The binder covers a largely helical surface near the N-terminus of DNA polymerase delta subunit 3 from Sauria, taking in parts of two helical stretches and the loop that follows the second. It is a nanobody of 118 residues, numbered sequentially along its chain. Every structure and outcome here is a computer prediction of binding, and none is measured.

Target sequence: MEDELYLENIDEFVTDQNRIVTYKWLSYTLGVHVNQAKQMLYDYVERKRKENSGAQLHVTYLVAGNLTQNGHTCHKVAVVREDKLEAVKSKLTTVTSVHVYSIQKALLKDSGPLYNTDYDIIKTNLHNCSK

Starting nanobody: QVQLQESGGGLVQPGGSLRLSCIASGRTSDLAAMGWFRQVPGKERTFVSGIYLRADIPYYVNSVKGRFTISRDRAKNTVYLQMNSLKPEDTAVYYCAARRFYSSDYYWGQGTQVTVSS

This is the structural model for those sequences.
Amino acid sequence: MEDELYLENIDEFVTDQNRIVTYKWLSYTLGVHVNQAKQMLYDYVERKRKENSGAQLHVTYLVAGNLTQNGHTCHKVAVVREDKLEAVKSKLTTVTSVHVYSIQKALLKDSGPLYNTDYDIIKTNLHNCSK
Amino acid sequence: QVQLQESGGGLVQPGGSLRLSCIASGRTSDLAAMGWFRQVPGKERTFVSGIYLRADIPYYVNSVKGRFTISRDRAKNTVYLQMNSLKPEDTAVYYCAARRFYSSDYYWGQGTQVTVSS
């Protein structure tokens, strides 16, 4: 069992190597299942926030859920910054999944490596929902 | 269906150096990581150092950082552990270990004894 070692690996990737660590990249690099990588990222964020070092850590989340309007249900998926997470969740009729998407020291301001973290992306996806 | 063969153990004085080798044979193309564990009699095996093979990223427990270096020769399917500044606390049987992608199971070598004493 290497529970503490994966946390140190992630810390090295984020803090020493300044990487944007997504759950997919972590899964690929470490050779673990994607759900295991999601759990590892969750554990890392939780540990860093408990250690009072999370202020230099920026987290994005994947939020998935359903929006039901006038009897029509549309599935929505968005990647959002942590500070927008609750606002995005509140716009959905049902939240079906939430997990850490990426962690990095940098505050992501564009959609180059990731989805745009602005609320407008979530609003656009909800507006385009039609069946 | 992968076999691991260690070599390089021995007796050395404190402050000395040893280089361990582990040759992997059989189906090696889907190995995700290789590395070293060590075991003192009466205790569980503990992790020492490893390398993620897809990205060639080494990692270490804190007690060996700066003293041990893991490396590999991709062509020979061999992983090396250079152990410098050895201490009596490093005395153990060292086991090579390997893990496949998407598996939690380890393959193990037979072990090689490292003894650090004056």

At the start, the binder's CDR2 lies against target Asn9, Phe13, Tyr28 and Leu30, while CDR3 follows the target from Leu30 to His33. Framework Phe47 rests on target Leu5. Each candidate is made from the incumbent, the best design so far, and is judged against it.

The first candidate combines Y52F, R99E and F101S. In CDR2, Tyr52 hydrogen-bonds to target Asn9 and packs against it and Leu30. In CDR3, Arg99 bonds to the target backbone at Leu30 and Gly31, and Phe101 covers Gly31. Computed binding goes down sharply, and no reliable pose emerges. Glutamate cannot donate hydrogen bonds as arginine does, but the mutations cannot be judged separately.

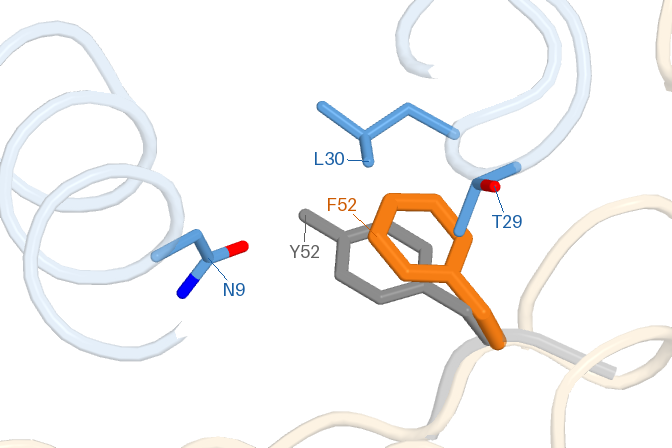
Y52F overlaid on the earlier pose near target Asn9, Thr29 and Leu30, with the old side chain gray, the new one orange and target residues blue. Only one of the repeated predictions is pictured each time, with dashes for its possible hydrogen bonds; a bond that most other predictions lack is treated as absent in the text.

Next come R54E, Y59G and Y102E. Arg54 in CDR2 lies on target Tyr28 and bonds to its backbone, and Tyr59 touches target Asn9. Tyr102 in CDR3 covers target Gly31 to His33, pairing backbone to backbone with Gly31. Predicted affinity decreases greatly, and the binder's placement becomes uncertain. Losing two aromatic rings while adding negative charge may be too much at once.

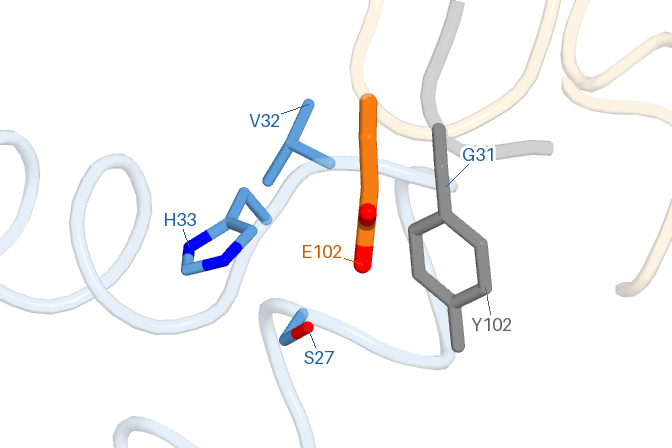
Y102E beside target Ser27, Gly31, Val32 and His33.

Y52M, R54T and R99I replace the tyrosine on target Asn9 and Leu30 and both arginines that bond to the target backbone. The set is expected to hurt badly. No pose can be trusted, perhaps because the replacements cannot reproduce those polar contacts.

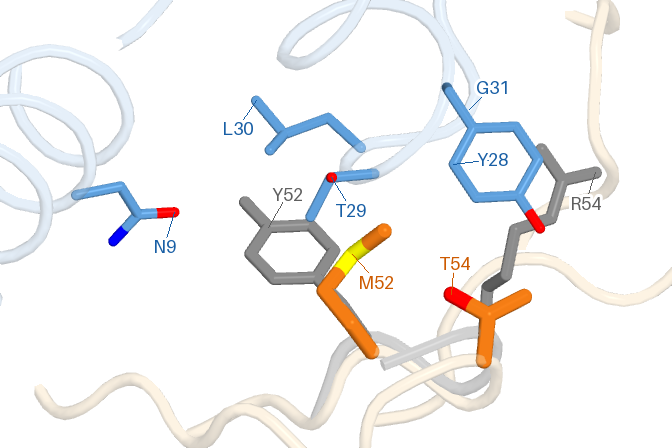
Y52M and R54T overlaid on the earlier pose near target Asn9, Tyr28 and Leu30.

Y52T changes only the residue that spans target Asn9 and Leu30. Computed binding goes down steeply, leaving no dependable pose. Threonine retains a hydroxyl but is probably too short to fill the ring's space.

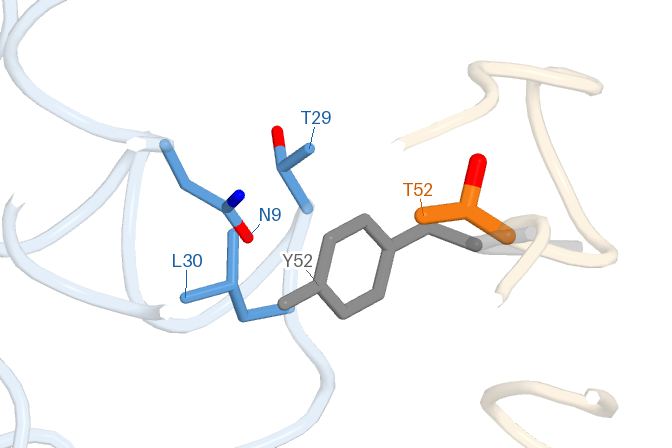
Y52T overlaid on the earlier pose near target Asn9, Thr29 and Leu30.

Y52V puts a small hydrophobic side chain at the same contact with target Asn9 and Leu30. Predicted affinity decreases, though less than with threonine, and the pose is again unresolved. Polar or not, a short branched residue seems a poor substitute for the ring.

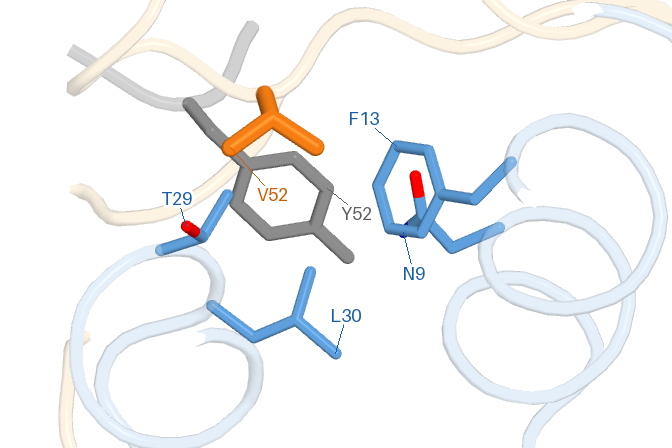
Y52V beside target Asn9, Phe13, Thr29 and Leu30.

Another candidate joins Y52V to R54Y and Y102F, also altering the contacts with target Tyr28 and the Gly31 to His33 loop. Computed binding goes down a long way, with no settled pose. Valine is already unfavorable alone, and the shares of the other mutations are unknown.

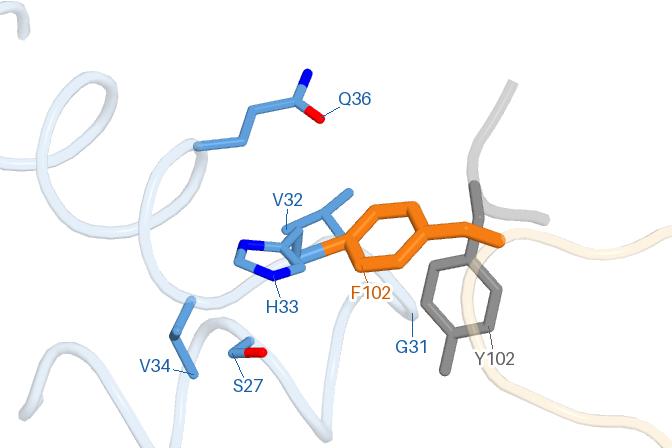
Y102F beside target Gly31, Val32 and His33.

I57H changes a CDR2 residue that packs against target Phe13. Predicted affinity increases greatly, and this candidate becomes the incumbent. His57 keeps the Phe13 contact, packs on target Glu12 and hydrogen-bonds to Glu12 and Gln17. Tyr59 also reaches target Leu5, while Tyr52 stops packing on Asn9. The imidazole probably suits this spot because it can both rest on an aromatic ring and bond to its polar neighbors.

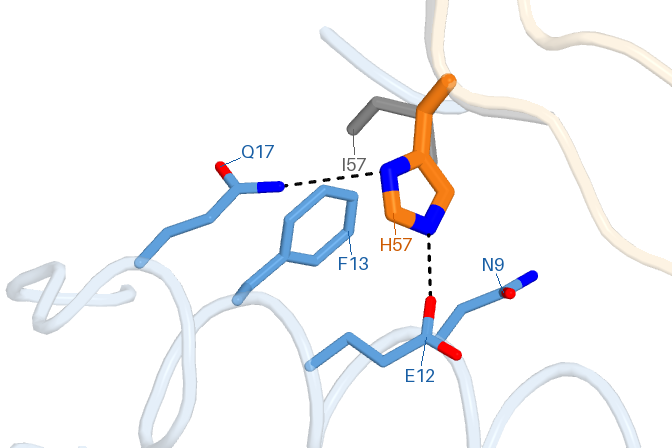
I57H, with the old binder overlaid on the new pose, near target Glu12, Phe13 and Gln17.

R54S, H57M and Y102P are then tried together, at the contacts with target Tyr28, the Glu12 to Gln17 patch and the Gly31 to His33 loop. They are expected to hurt severely, and the model finds no convincing pose. Methionine lacks histidine's polar atoms and proline has no backbone NH to donate, so several bonds may fail together.

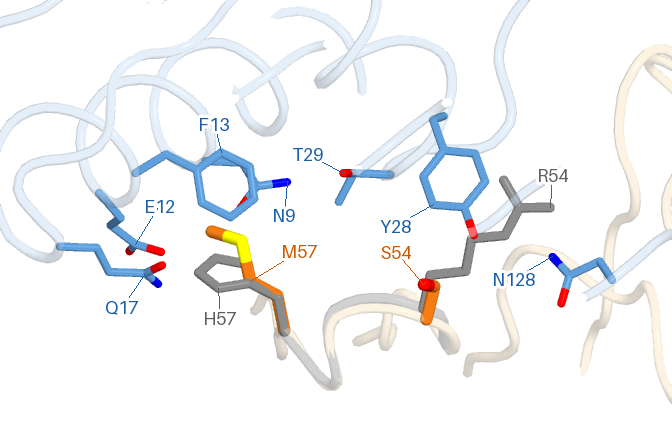
H57M and R54S overlaid on the earlier pose near target Glu12, Phe13, Gln17 and Tyr28.

R54E alone reverses the charge of the residue that lies on target Tyr28 and bonds to its backbone. Computed binding goes down sharply. Glu54 still packs on Tyr28 and hydrogen-bonds to it, but the backbone bond is gone. The likely need is a donor for the carbonyl there, which a carboxylate cannot supply.

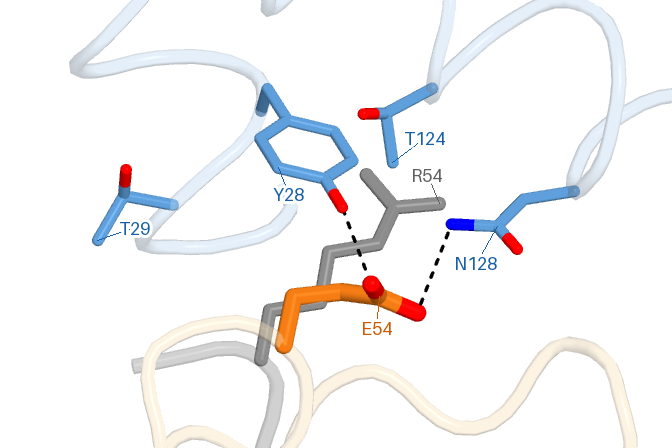
R54E beside target Tyr28 and Thr29.

R99G removes the side chain that bonds to the target backbone at Leu30 and Gly31. Predicted affinity decreases heavily, and no clear pose remains. Arginine may anchor CDR3 by capping carbonyls exposed at the end of the target helix.

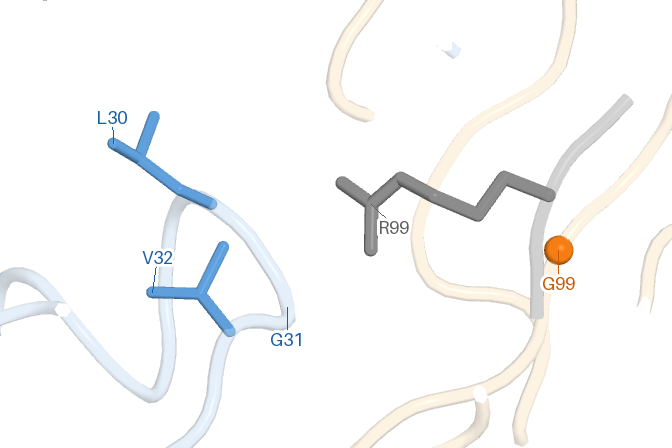
R99G beside target Leu30, Gly31 and Val32.

R99Y offers a large aromatic residue to the same target backbone at Leu30 and Gly31. This is expected to hurt a great deal, and the complex is again poorly defined. Bulk and a hydroxyl apparently cannot replace arginine's flexible reach and charged donors.

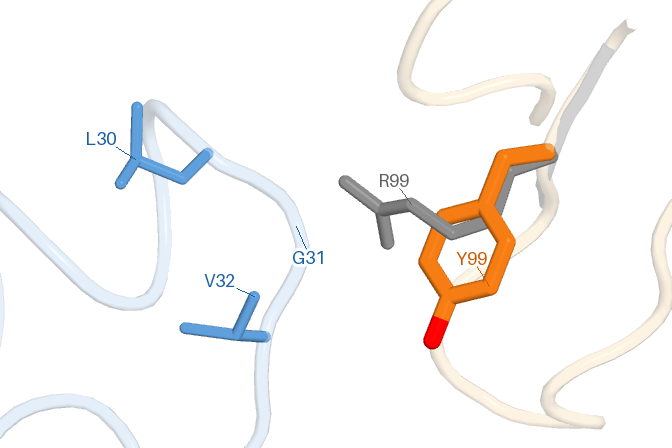
R99Y overlaid on the earlier pose near target Leu30, Gly31 and Val32.

A33E changes a CDR1 alanine that has no consistent contact with the target. Computed binding goes up, and the mutation joins His57 in the incumbent. Glu33 makes no lasting contact either, although His57 now packs on target Asn9 and Tyr52 loses its hydrogen bond to that residue. The effect may be indirect, as the contacts do not explain it.

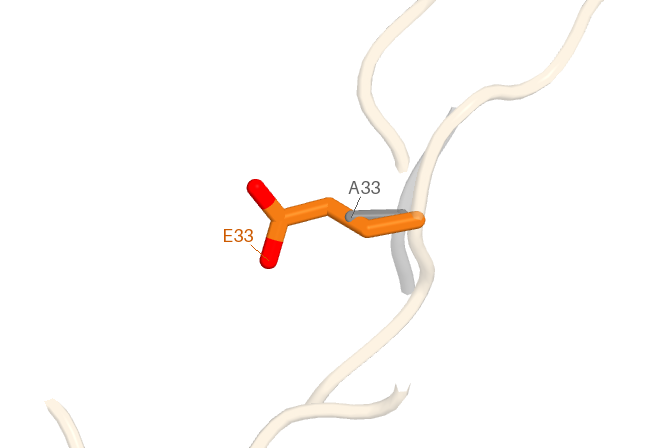
A33E, with no target residue near enough to draw.

H57I restores isoleucine where histidine now bonds to target Asn9 and Glu12 and packs on both and on Phe13. Predicted affinity decreases greatly. Ile57 touches only Phe13, and binder Lys65 loses a salt bridge with target Glu8, while Tyr52 regains its bond to Asn9. In this pose, histidine's polar contacts appear to matter.

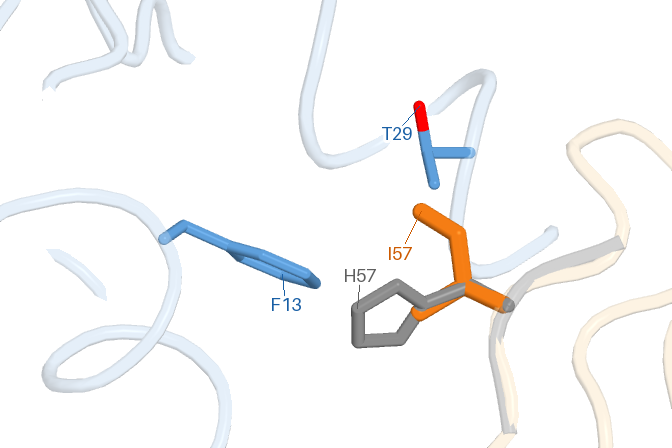
H57I, with the old binder overlaid on the new pose, near target Phe13 and Thr29.

A55S adds a hydroxyl to a CDR2 residue that just grazes target Thr29. Computed binding goes down by a wide margin. Ser55 does no more than brush Thr29, and His57 loses its hold on target Asn9 as Tyr52 bonds to it again. The serine may unsettle the loop without gaining a partner.

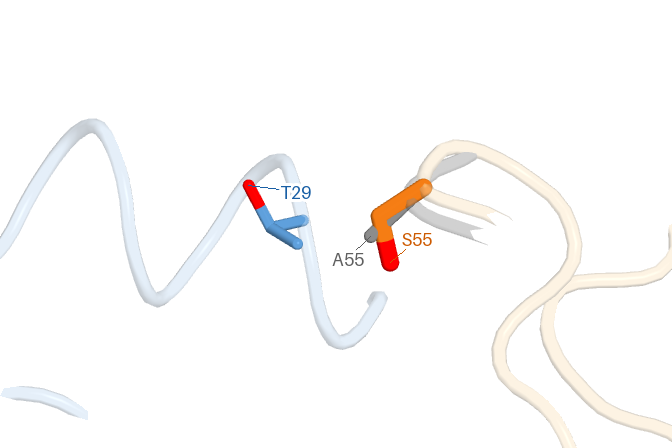
A55S beside target Thr29.

Y52N, R54N and F101H replace the residues lying on target Leu30, Tyr28 and Gly31, respectively. The combination is expected to hurt considerably, and it yields no credible pose. Smaller polar side chains probably cover this surface poorly, though no single mutation can be blamed.

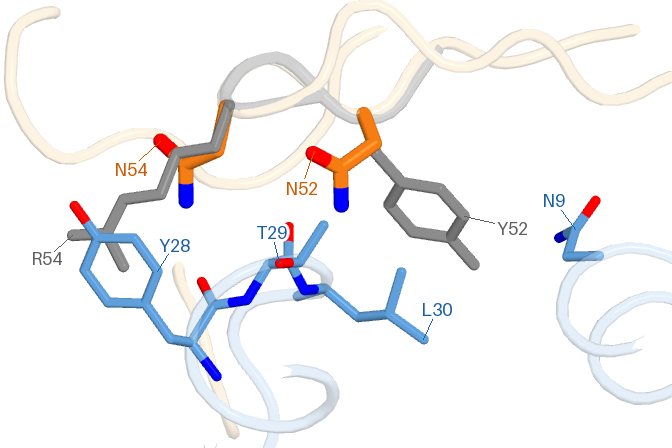
Y52N and R54N overlaid on the earlier pose near target Asn9, Tyr28 and Leu30.

A55S, H57I and Y59G arrive together in CDR2. Ala55 grazes target Thr29, His57 engages Asn9, Glu12 and Phe13, and Tyr59 packs on Leu5 and Asn9. Predicted affinity increases, and this candidate becomes the incumbent. Ser55 now bonds to target Asn9 and packs on Phe13. Ile57 bonds to Asn9 through its backbone and packs on Asn9, Glu12 and Phe13, while Gly59 only skims Glu4 and Leu5.

Elsewhere, binder Glu33 reaches target Leu5, at the price of lying near the like charge of Glu2, and framework Phe37 packs on Glu2. Binder Phe47 leaves Leu5, and the Lys65 salt bridge is lost. Since A55S and H57I are each unfavorable alone, removing the bulky Tyr59 may let the target helix settle differently against CDR2. Y59G is never tested alone, however, so the gain belongs to the combination.

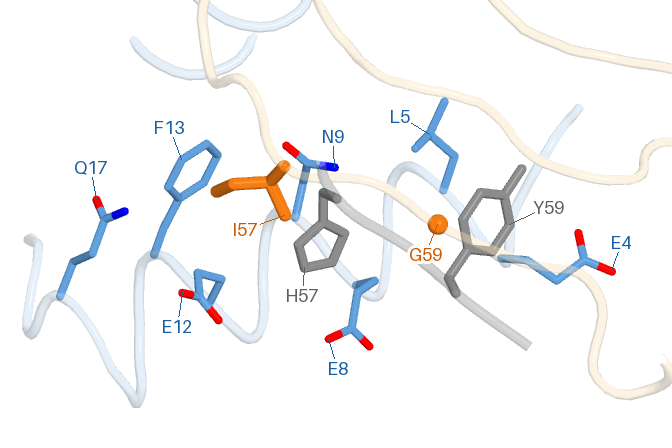
H57I and Y59G beside target Leu5, Asn9, Glu12 and Phe13.

This design is the best overall, with a confidently modelled interface and far higher predicted affinity than the start. It carries A33E, A55S and Y59G, and position 57 is isoleucine once more.

Final nanobody: QVQLQESGGGLVQPGGSLRLSCIASGRTSDLAEMGWFRQVPGKERTFVSGIYLRSDIPGYVNSVKGRFTISRDRAKNTVYLQMNSLKPEDTAVYYCAARRFYSSDYYWGQGTQVTVSS

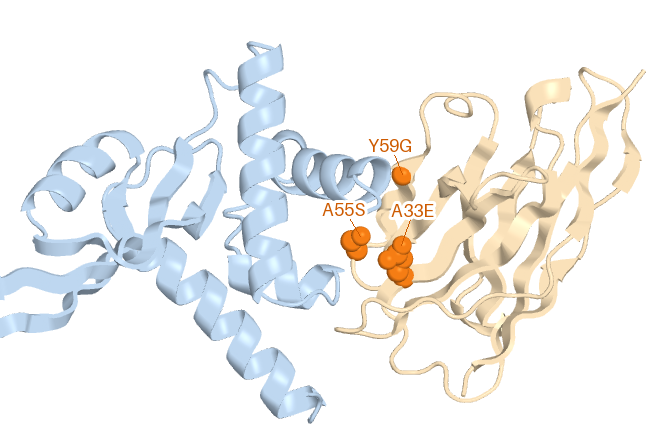
The whole final complex, with the target pale blue, the binder pale orange and the side chains that differ from the start as orange spheres.

Against this target, the predictions favor long, positively charged donors at binder positions 54 and 99, where arginines bond to the target backbone at Tyr28, Leu30 and Gly31. They favor a large ring at 52, where tyrosine finally packs on target Leu5, Tyr6, Asn9 and Leu30. Binder Phe101 and Tyr102 cover the loop beginning at Gly31 and are reasonable to keep, although neither is tested alone. Glutamate is preferred to alanine at 33, for unclear reasons.

Target Asn9, Glu12 and Phe13 call for packing combined with hydrogen bonds, supplied either by binder His57 with Ala55 and Tyr59 or, better, by Ser55, Ile57 and Gly59 together. The predictions argue against taking the serine or isoleucine from that set singly, and against short branched residues at 52, glutamate at 54, and glycine or tyrosine at 99.